# Side-chain variants of a nanobody designed against sperm flagellar protein 1

The target was the calponin-homology domain of sperm flagellar protein 1 from Xenopus laevis.

Target sequence: EETMQELYTWVDTIPLSRPKRNIARDFSDGVLTAELVKFYFPKLVEMHNYVPANSTTQKLSNWTILNRKVLSKLSFSVPDDVIRKIVQCSPGVVELVLNTLRQKIEEKQ

Starting nanobody, numbered sequentially along the chain: QLQLVESGGGLVQAGGSMRLSCAASRNLFVYETGWHRQAPGKQRELVAKIRDERTDYADSVKGRFTISRDNTKNTVYLQMNSLKVEDTAVYYCAALDLLIRRTYWGQGTQVTVSS

A model of the two together, with the target as the first chain:
């Protein structure tokens, strides 16, 4: 039972382009996740690859590109069925991915 | 780090039933979880696994064993019915982290089926 408090504190320290009012909704399109990685590893992330989106199709595309170009370089990836839950804003899912991301960022630094 | 603790094993007569439980220290949303078993002198084999309501079973246990998962309790279950002597083994809970592809194992619980 890990509280999400450490995760929320970490995310709040990073300047992101959109308000963080609801983590599941706000991170569902993958763009803020790309921004998190770019903050730590600017050369790893090209932001033009990620289009802010409300549509399921574009959200899936963003996450697929993020997997291939960014997350793989951090030694993890998000399977398609998990991506679909993220895009649907399923509570708790993206938070687990972000917690793994935080750990992988710390390892790479 | 994910910790898994099995319970429910023991001695049971052939034809009987037993339910194993595996308590996880974290939620299992991004894990594929399951049960493996190892009989003396044999290699560990998959018994059943569950991922996002999809289940898969070894042929030797189909129709007799049922895997389920309660995500609110972070617990994976194996209901074993119509037990046979050949089901005797140490049963291990396993969880595959789908993000990093690392497998976590419990310590195992002995199931002994007597004739």

All structures and binding effects described here were computed rather than measured, and would need to be confirmed by experiment.

## 1. V30→Y

The edit V30→Y placed a tyrosine in the binder's CDR1, where valine had rested against target L96. The binder bearing it was predicted to engage the target less tightly than the starting design, which was retained. No reliable bound arrangement emerged, so the tyrosine's contacts were unknown. Its large ring may have been difficult to accommodate against the target's helices.

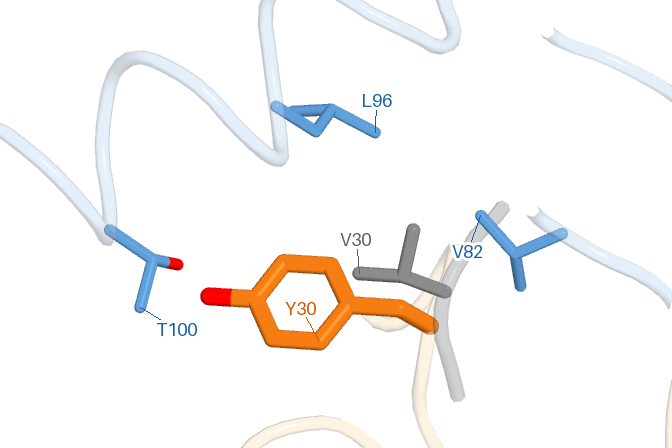
V30→Y, with the old side chain in gray, the new one in orange, and target V82, L96 and T100 in blue. Each close-up shows one of several predicted models, with close polar atoms joined by dashes; the text counts only contacts that most of the models share.

## 2. L99→Y

Binder L99, in CDR3, lay against target V78, V97 and T100, and its backbone formed a hydrogen bond with that of target S77. Once L99→Y was introduced, predicted binding became much weaker, and the edit was dropped. The variant could not be placed on the target with confidence. A rigid ring tipped with a hydroxyl was plausibly a poor match for this largely nonpolar site.

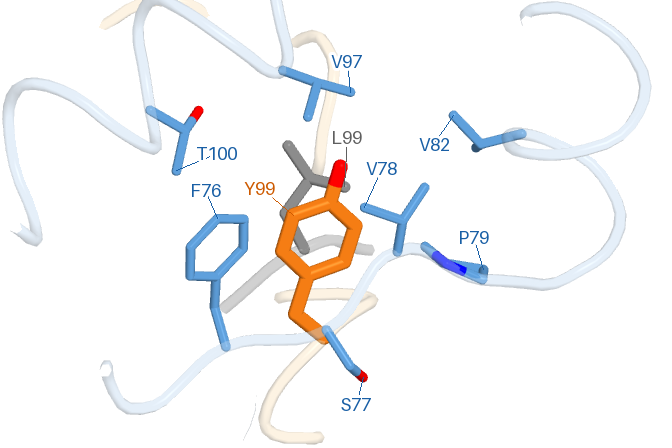
L99→Y beside target S77, V78, V97 and T100.

## 3. L99→I

The edit L99→I exchanged the same leucine, in contact with target V78, V97 and T100, for its isomer. The computed effect on affinity was strongly detrimental, and the starting design remained the best so far. The new contacts could not be established. Because isoleucine matches leucine in size and is similarly hydrophobic, the loss suggested a requirement for shape: isoleucine branches at the β-carbon, nearer the backbone.

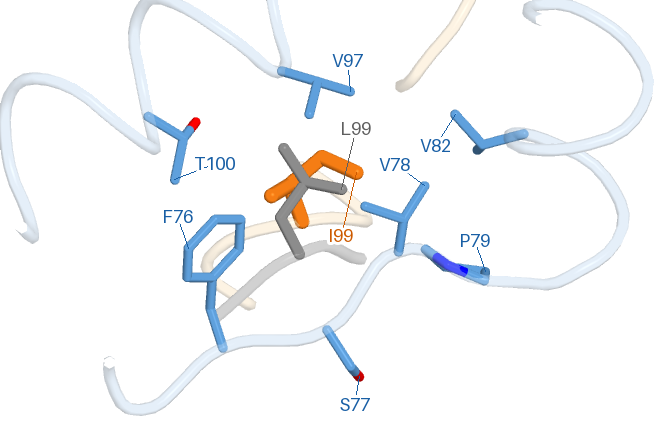
L99→I with target V78, V82, V97 and T100.

## 4. L99→R

With L99→R, a long, positively charged side chain replaced the binder leucine that met target V78, V97 and T100. This variant was expected to bind far more weakly than the best design so far and was set aside. Its position on the target was uncertain. Burying a charge among valines would probably cost hydration that the site could not repay.

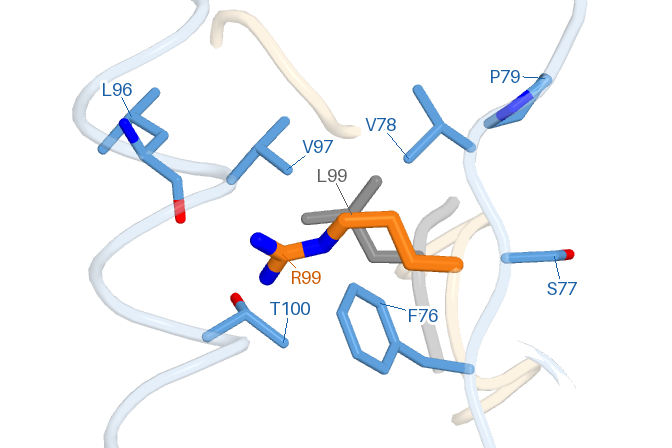
L99→R, superimposed on the earlier design's pose, with target V78, L96, V97 and T100.

## 5. R51→N

In the binder's CDR2, R51→N removed an arginine that formed a salt bridge with target D81. Judged against the best design so far, the variant's modelled hold was much looser, so arginine was kept. No dependable complex was obtained. Asparagine is short and neutral, and presumably supplied neither the reach nor the charge to pair with the target's aspartate.

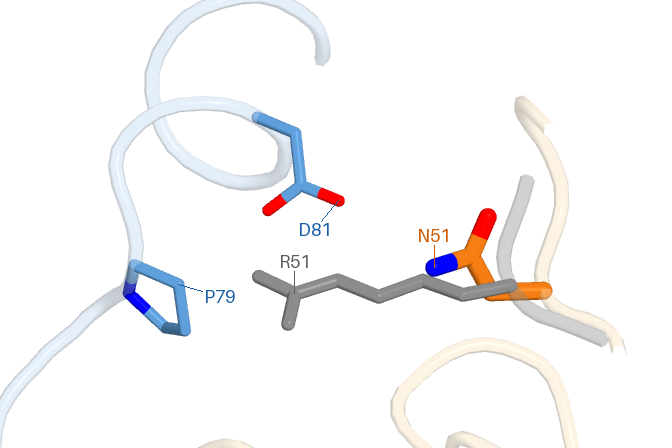
R51→N near target P79 and D81.

## 6. I100→N

The edit I100→N altered a binder CDR3 residue that only grazed target S75, F76, T100 and K104. The resulting binder was predicted to engage the target less tightly than the starting design, which again stood.

Binder N100 made no persistent contact with the target. Elsewhere, binder F29 gained contact with target K85, while binder N27 lost its packing against target L96 and binder D52 its packing against target K85. The salt bridge from binder R54 to target D81 also disappeared. These scattered changes suggested that the isoleucine helped to position the binder despite making little contact itself.

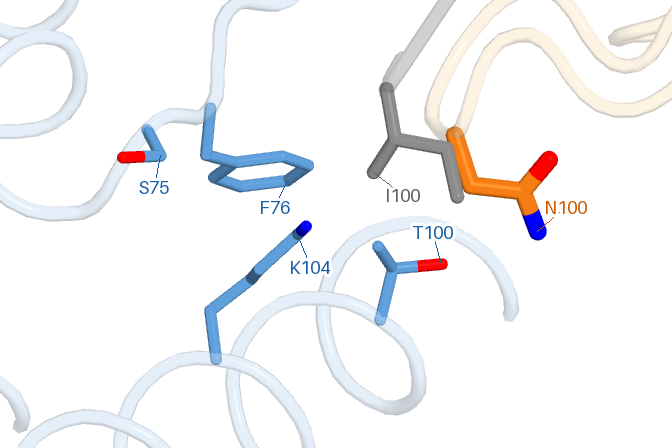
Binder I100→N alongside target S75, F76, T100 and K104.

## 7. V30→L

The edit V30→L lengthened the binder side chain adjoining target L96 while keeping it aliphatic. Once it was introduced, the nanobody became a much tighter binder in the predictions, and this variant was carried forward as the best design so far.

Binder L30 retained the contact with target L96 and also reached target V82. The packing of binder N27 against target L96, and of binder D52 against target K85, was lost. Leucine probably more than compensated by spanning the nonpolar surface between target V82 and L96, for which valine seemed too short and tyrosine too bulky.

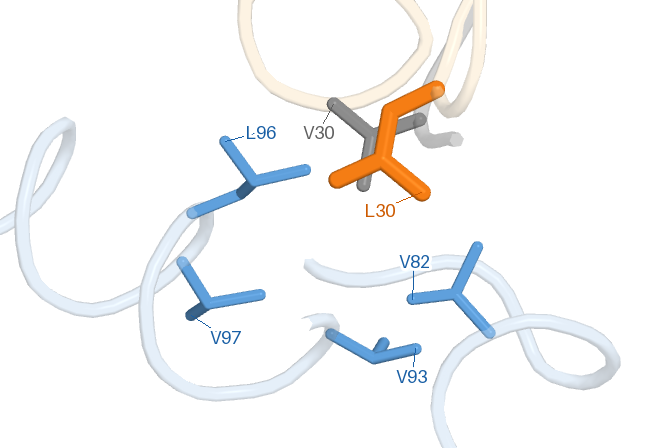
V30→L among target V82, V93, L96 and V97.

## 8. F29→L

In the design carrying L30, the neighboring binder residue F29 leaned on target V93 and L96, and F29→L replaced its ring with a smaller aliphatic group. The predicted effect on affinity was beneficial, making F29→L/V30→L the best design so far. Leucine met the same target residues, so the contacts did not explain the gain. It may simply have fitted more easily beside binder L30.

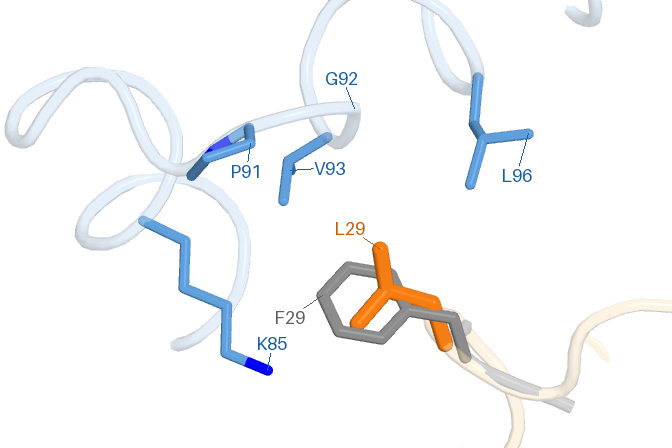
F29→L facing target P91, G92, V93 and L96.

## 9. L98→G

The edit L98→G removed a binder CDR3 side chain that, in this design, only brushed target S77, P79 and V82. The variant was expected to show far weaker binding than the best design so far and was not retained.

Glycine remained in marginal contact with target S77 and P79 but no longer reached V82. So small a change in contacts hardly accounted for the loss. Glycine allows much more backbone freedom and may have loosened the loop that presented the adjacent binder L99.

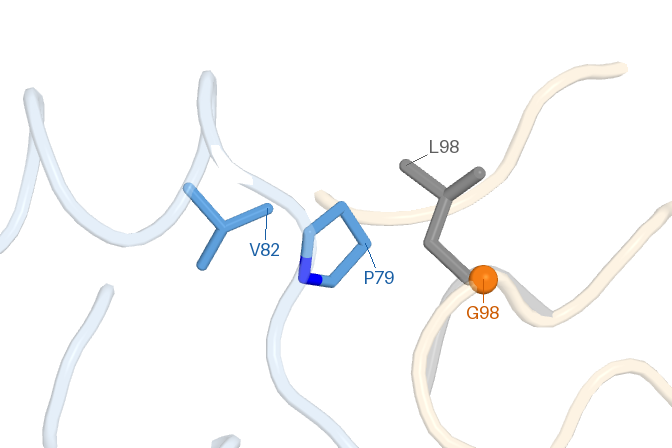
L98→G next to target P79 and V82.

## 10. L29→M

With L29→M, an unbranched side chain took the place of the binder leucine lying against target V93 and L96. Judged against the best design so far, the variant's computed hold was neither appreciably firmer nor looser, and leucine stayed. Methionine made the same contacts, consistent with a surface that accepted flexible, nonpolar side chains of about this size.

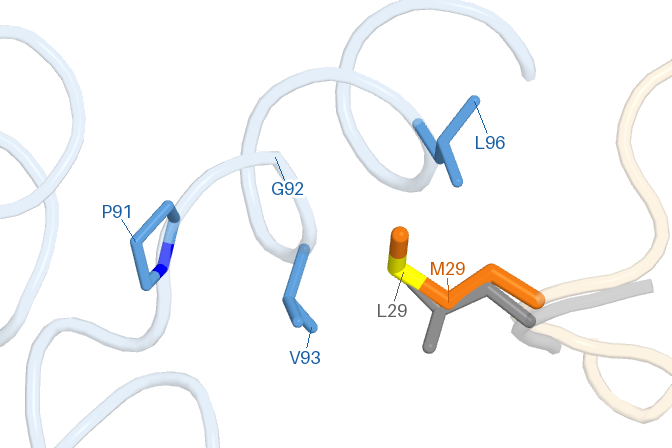
L29→M with target P91, G92, V93 and L96.

## 11. R51→Y

The edit R51→Y substituted a neutral aromatic residue for the binder arginine paired with target D81. The binder bearing it was modelled as engaging the target less tightly than the best design so far, and the edit was discarded.

Tyrosine packed against target D81 and formed hydrogen bonds with target D81 and K85. These apparently replaced only part of what the salt bridge had provided. They might also explain why the penalty was milder than for asparagine, although that edit had been made in the starting design.

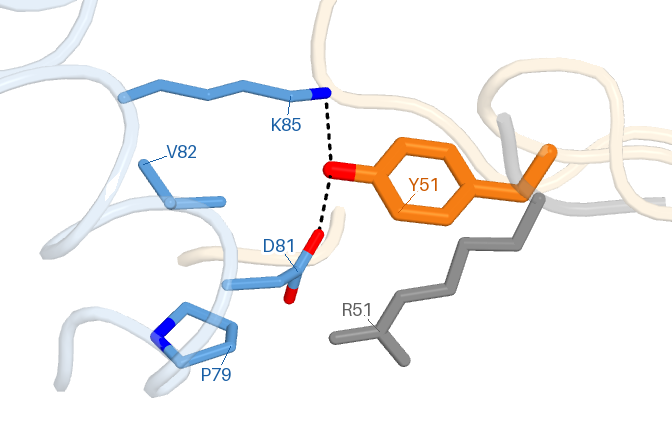
R51→Y beside target P79, D81, V82 and K85.

## 12. L30→V

The edit L30→V restored the original valine, now alongside binder L29, in place of the leucine touching target V82 and L96. With this edit, predicted binding became weaker, so leucine was kept.

Valine contacted target L96 but no longer V82. Binder L29 exchanged its contact with target L96 for one with G92, while binder N27 and D52 regained their packing against target L96 and K85, respectively. Binder D52 also ceased to lie near the like-charged target D81. These adjustments did not appear to offset the shorter side chain, supporting the inference that reaching target V82 mattered.

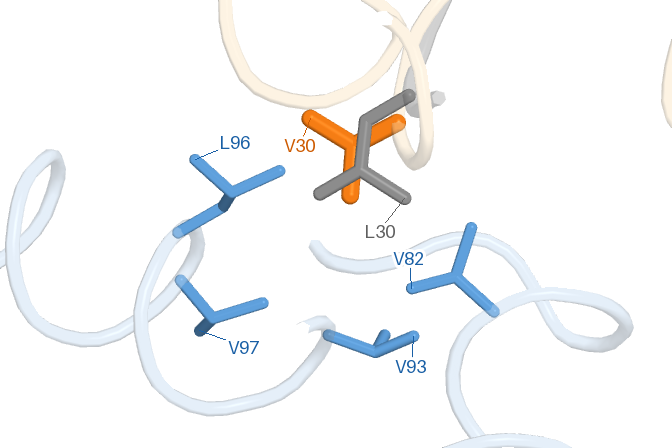
L30→V among target V82, V93, L96 and V97.

## 13. L99→V

The edit L99→V shortened the binder residue that sat against target V78, V97 and T100 and was hydrogen-bonded to the backbone of target S77. Its expected effect on affinity was severely detrimental, leaving the best design so far unchanged.

Valine lay against target F76 and T100, without the contacts to V78 and V97 or the backbone hydrogen bond. A short, β-branched side chain probably could not reach as far into the site, and may have drawn the binder's backbone out of alignment with the target loop.

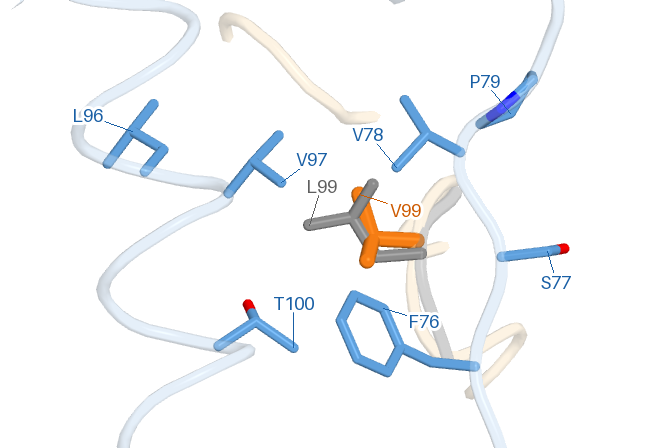
L99→V with target F76, S77, V78, V97 and T100.

## 14. L29→I

With L29→I, the branch point moved closer to the backbone in the binder side chain that met target V93 and L96. The variant was predicted to bind roughly on par with the best design so far, which was retained. Isoleucine only skimmed target K85 and V93. That the lighter contact carried no clear cost suggested that close packing at this position was not essential.

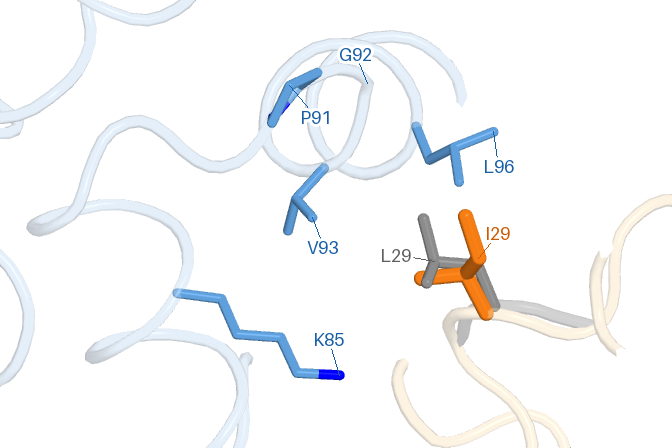
L29→I near target K85, V93 and L96.

## 15. L99→F

The edit L99→F introduced a wholly nonpolar ring where the binder's leucine nestled against target V78, V97 and T100. Relative to the best design so far, the variant's predicted hold was far looser, and it was not carried forward. No binding geometry could be assigned with confidence. Since phenylalanine lacks tyrosine's hydroxyl yet also fared badly, the bulk and flatness of the ring were the likely difficulty for both.

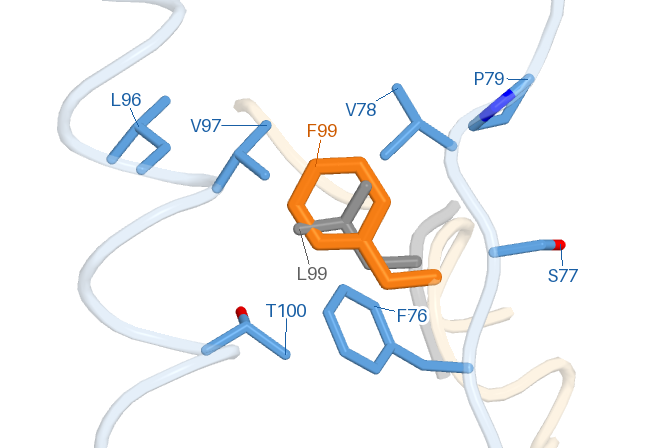
L99→F beside target F76, V78, V97 and T100.

## 16. L98→M

The edit L98→M placed methionine at the binder position that lightly touched target S77, P79 and V82. The binder bearing it was computed to engage the target about as tightly as the best design so far, and leucine was kept. Methionine made the same glancing contacts. Together with the glycine variant, this suggested that the position needed a side chain, perhaps to support the loop, but not specifically leucine.

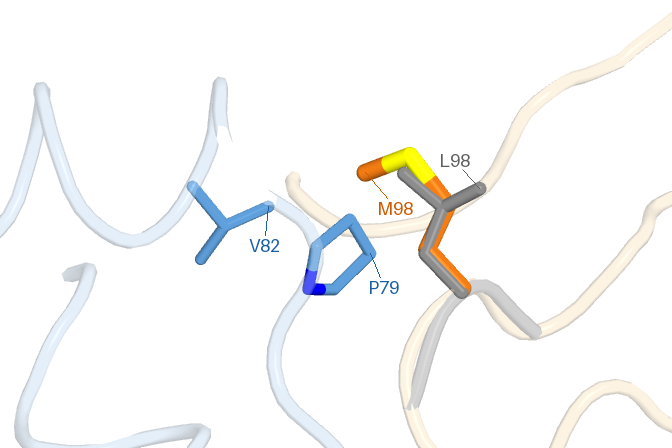
L98→M next to target P79 and V82.

## The final design and the target's preferences

The best design overall was F29→L/V30→L. It was predicted to bind far more tightly than the starting nanobody, and its interface was modelled with confidence.

Final sequence: QLQLVESGGGLVQAGGSMRLSCAASRNLLLYETGWHRQAPGKQRELVAKIRDERTDYADSVKGRFTISRDNTKNTVYLQMNSLKVEDTAVYYCAALDLLIRRTYWGQGTQVTVSS

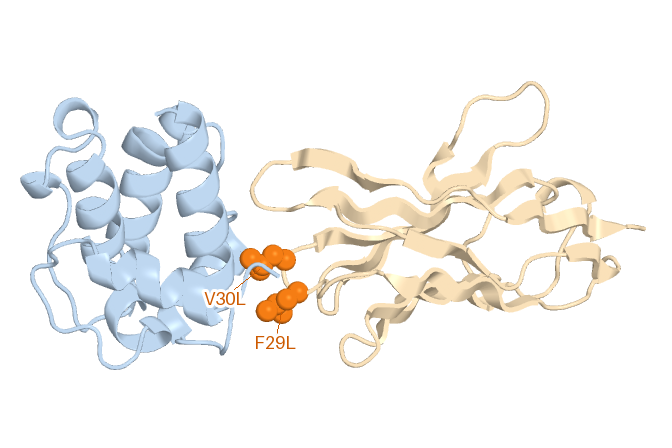
The whole final complex, with the target in pale blue, the binder in pale orange and the side chains of F29→L/V30→L as orange spheres.

The predictions favored a binder that covered the target's nonpolar surface with medium-sized aliphatic side chains. Binder position 99 was the most exacting. Leucine there fitted against target V78, V97 and T100 while its backbone bonded to target S77, and the β-branched, aromatic and charged replacements tried all caused large predicted losses. At binder position 30, leucine spanning target V82 and L96 was preferred to valine, which in turn outranked tyrosine. Binder position 29, beside target V93 and L96, was more permissive: leucine improved on phenylalanine, and methionine or isoleucine served about as well as leucine.

Among the polar contacts, the predictions favored arginine at binder position 51, paired with target D81, over either neutral replacement. Binder D52 formed a salt bridge with target K85 despite lying near target D81, but was never varied, so its contribution remained unknown. Finally, the predictions disfavored glycine at binder position 98 and asparagine at binder position 100. The hydrophobic residues flanking binder L99 appeared worth preserving even though they made little contact with the target.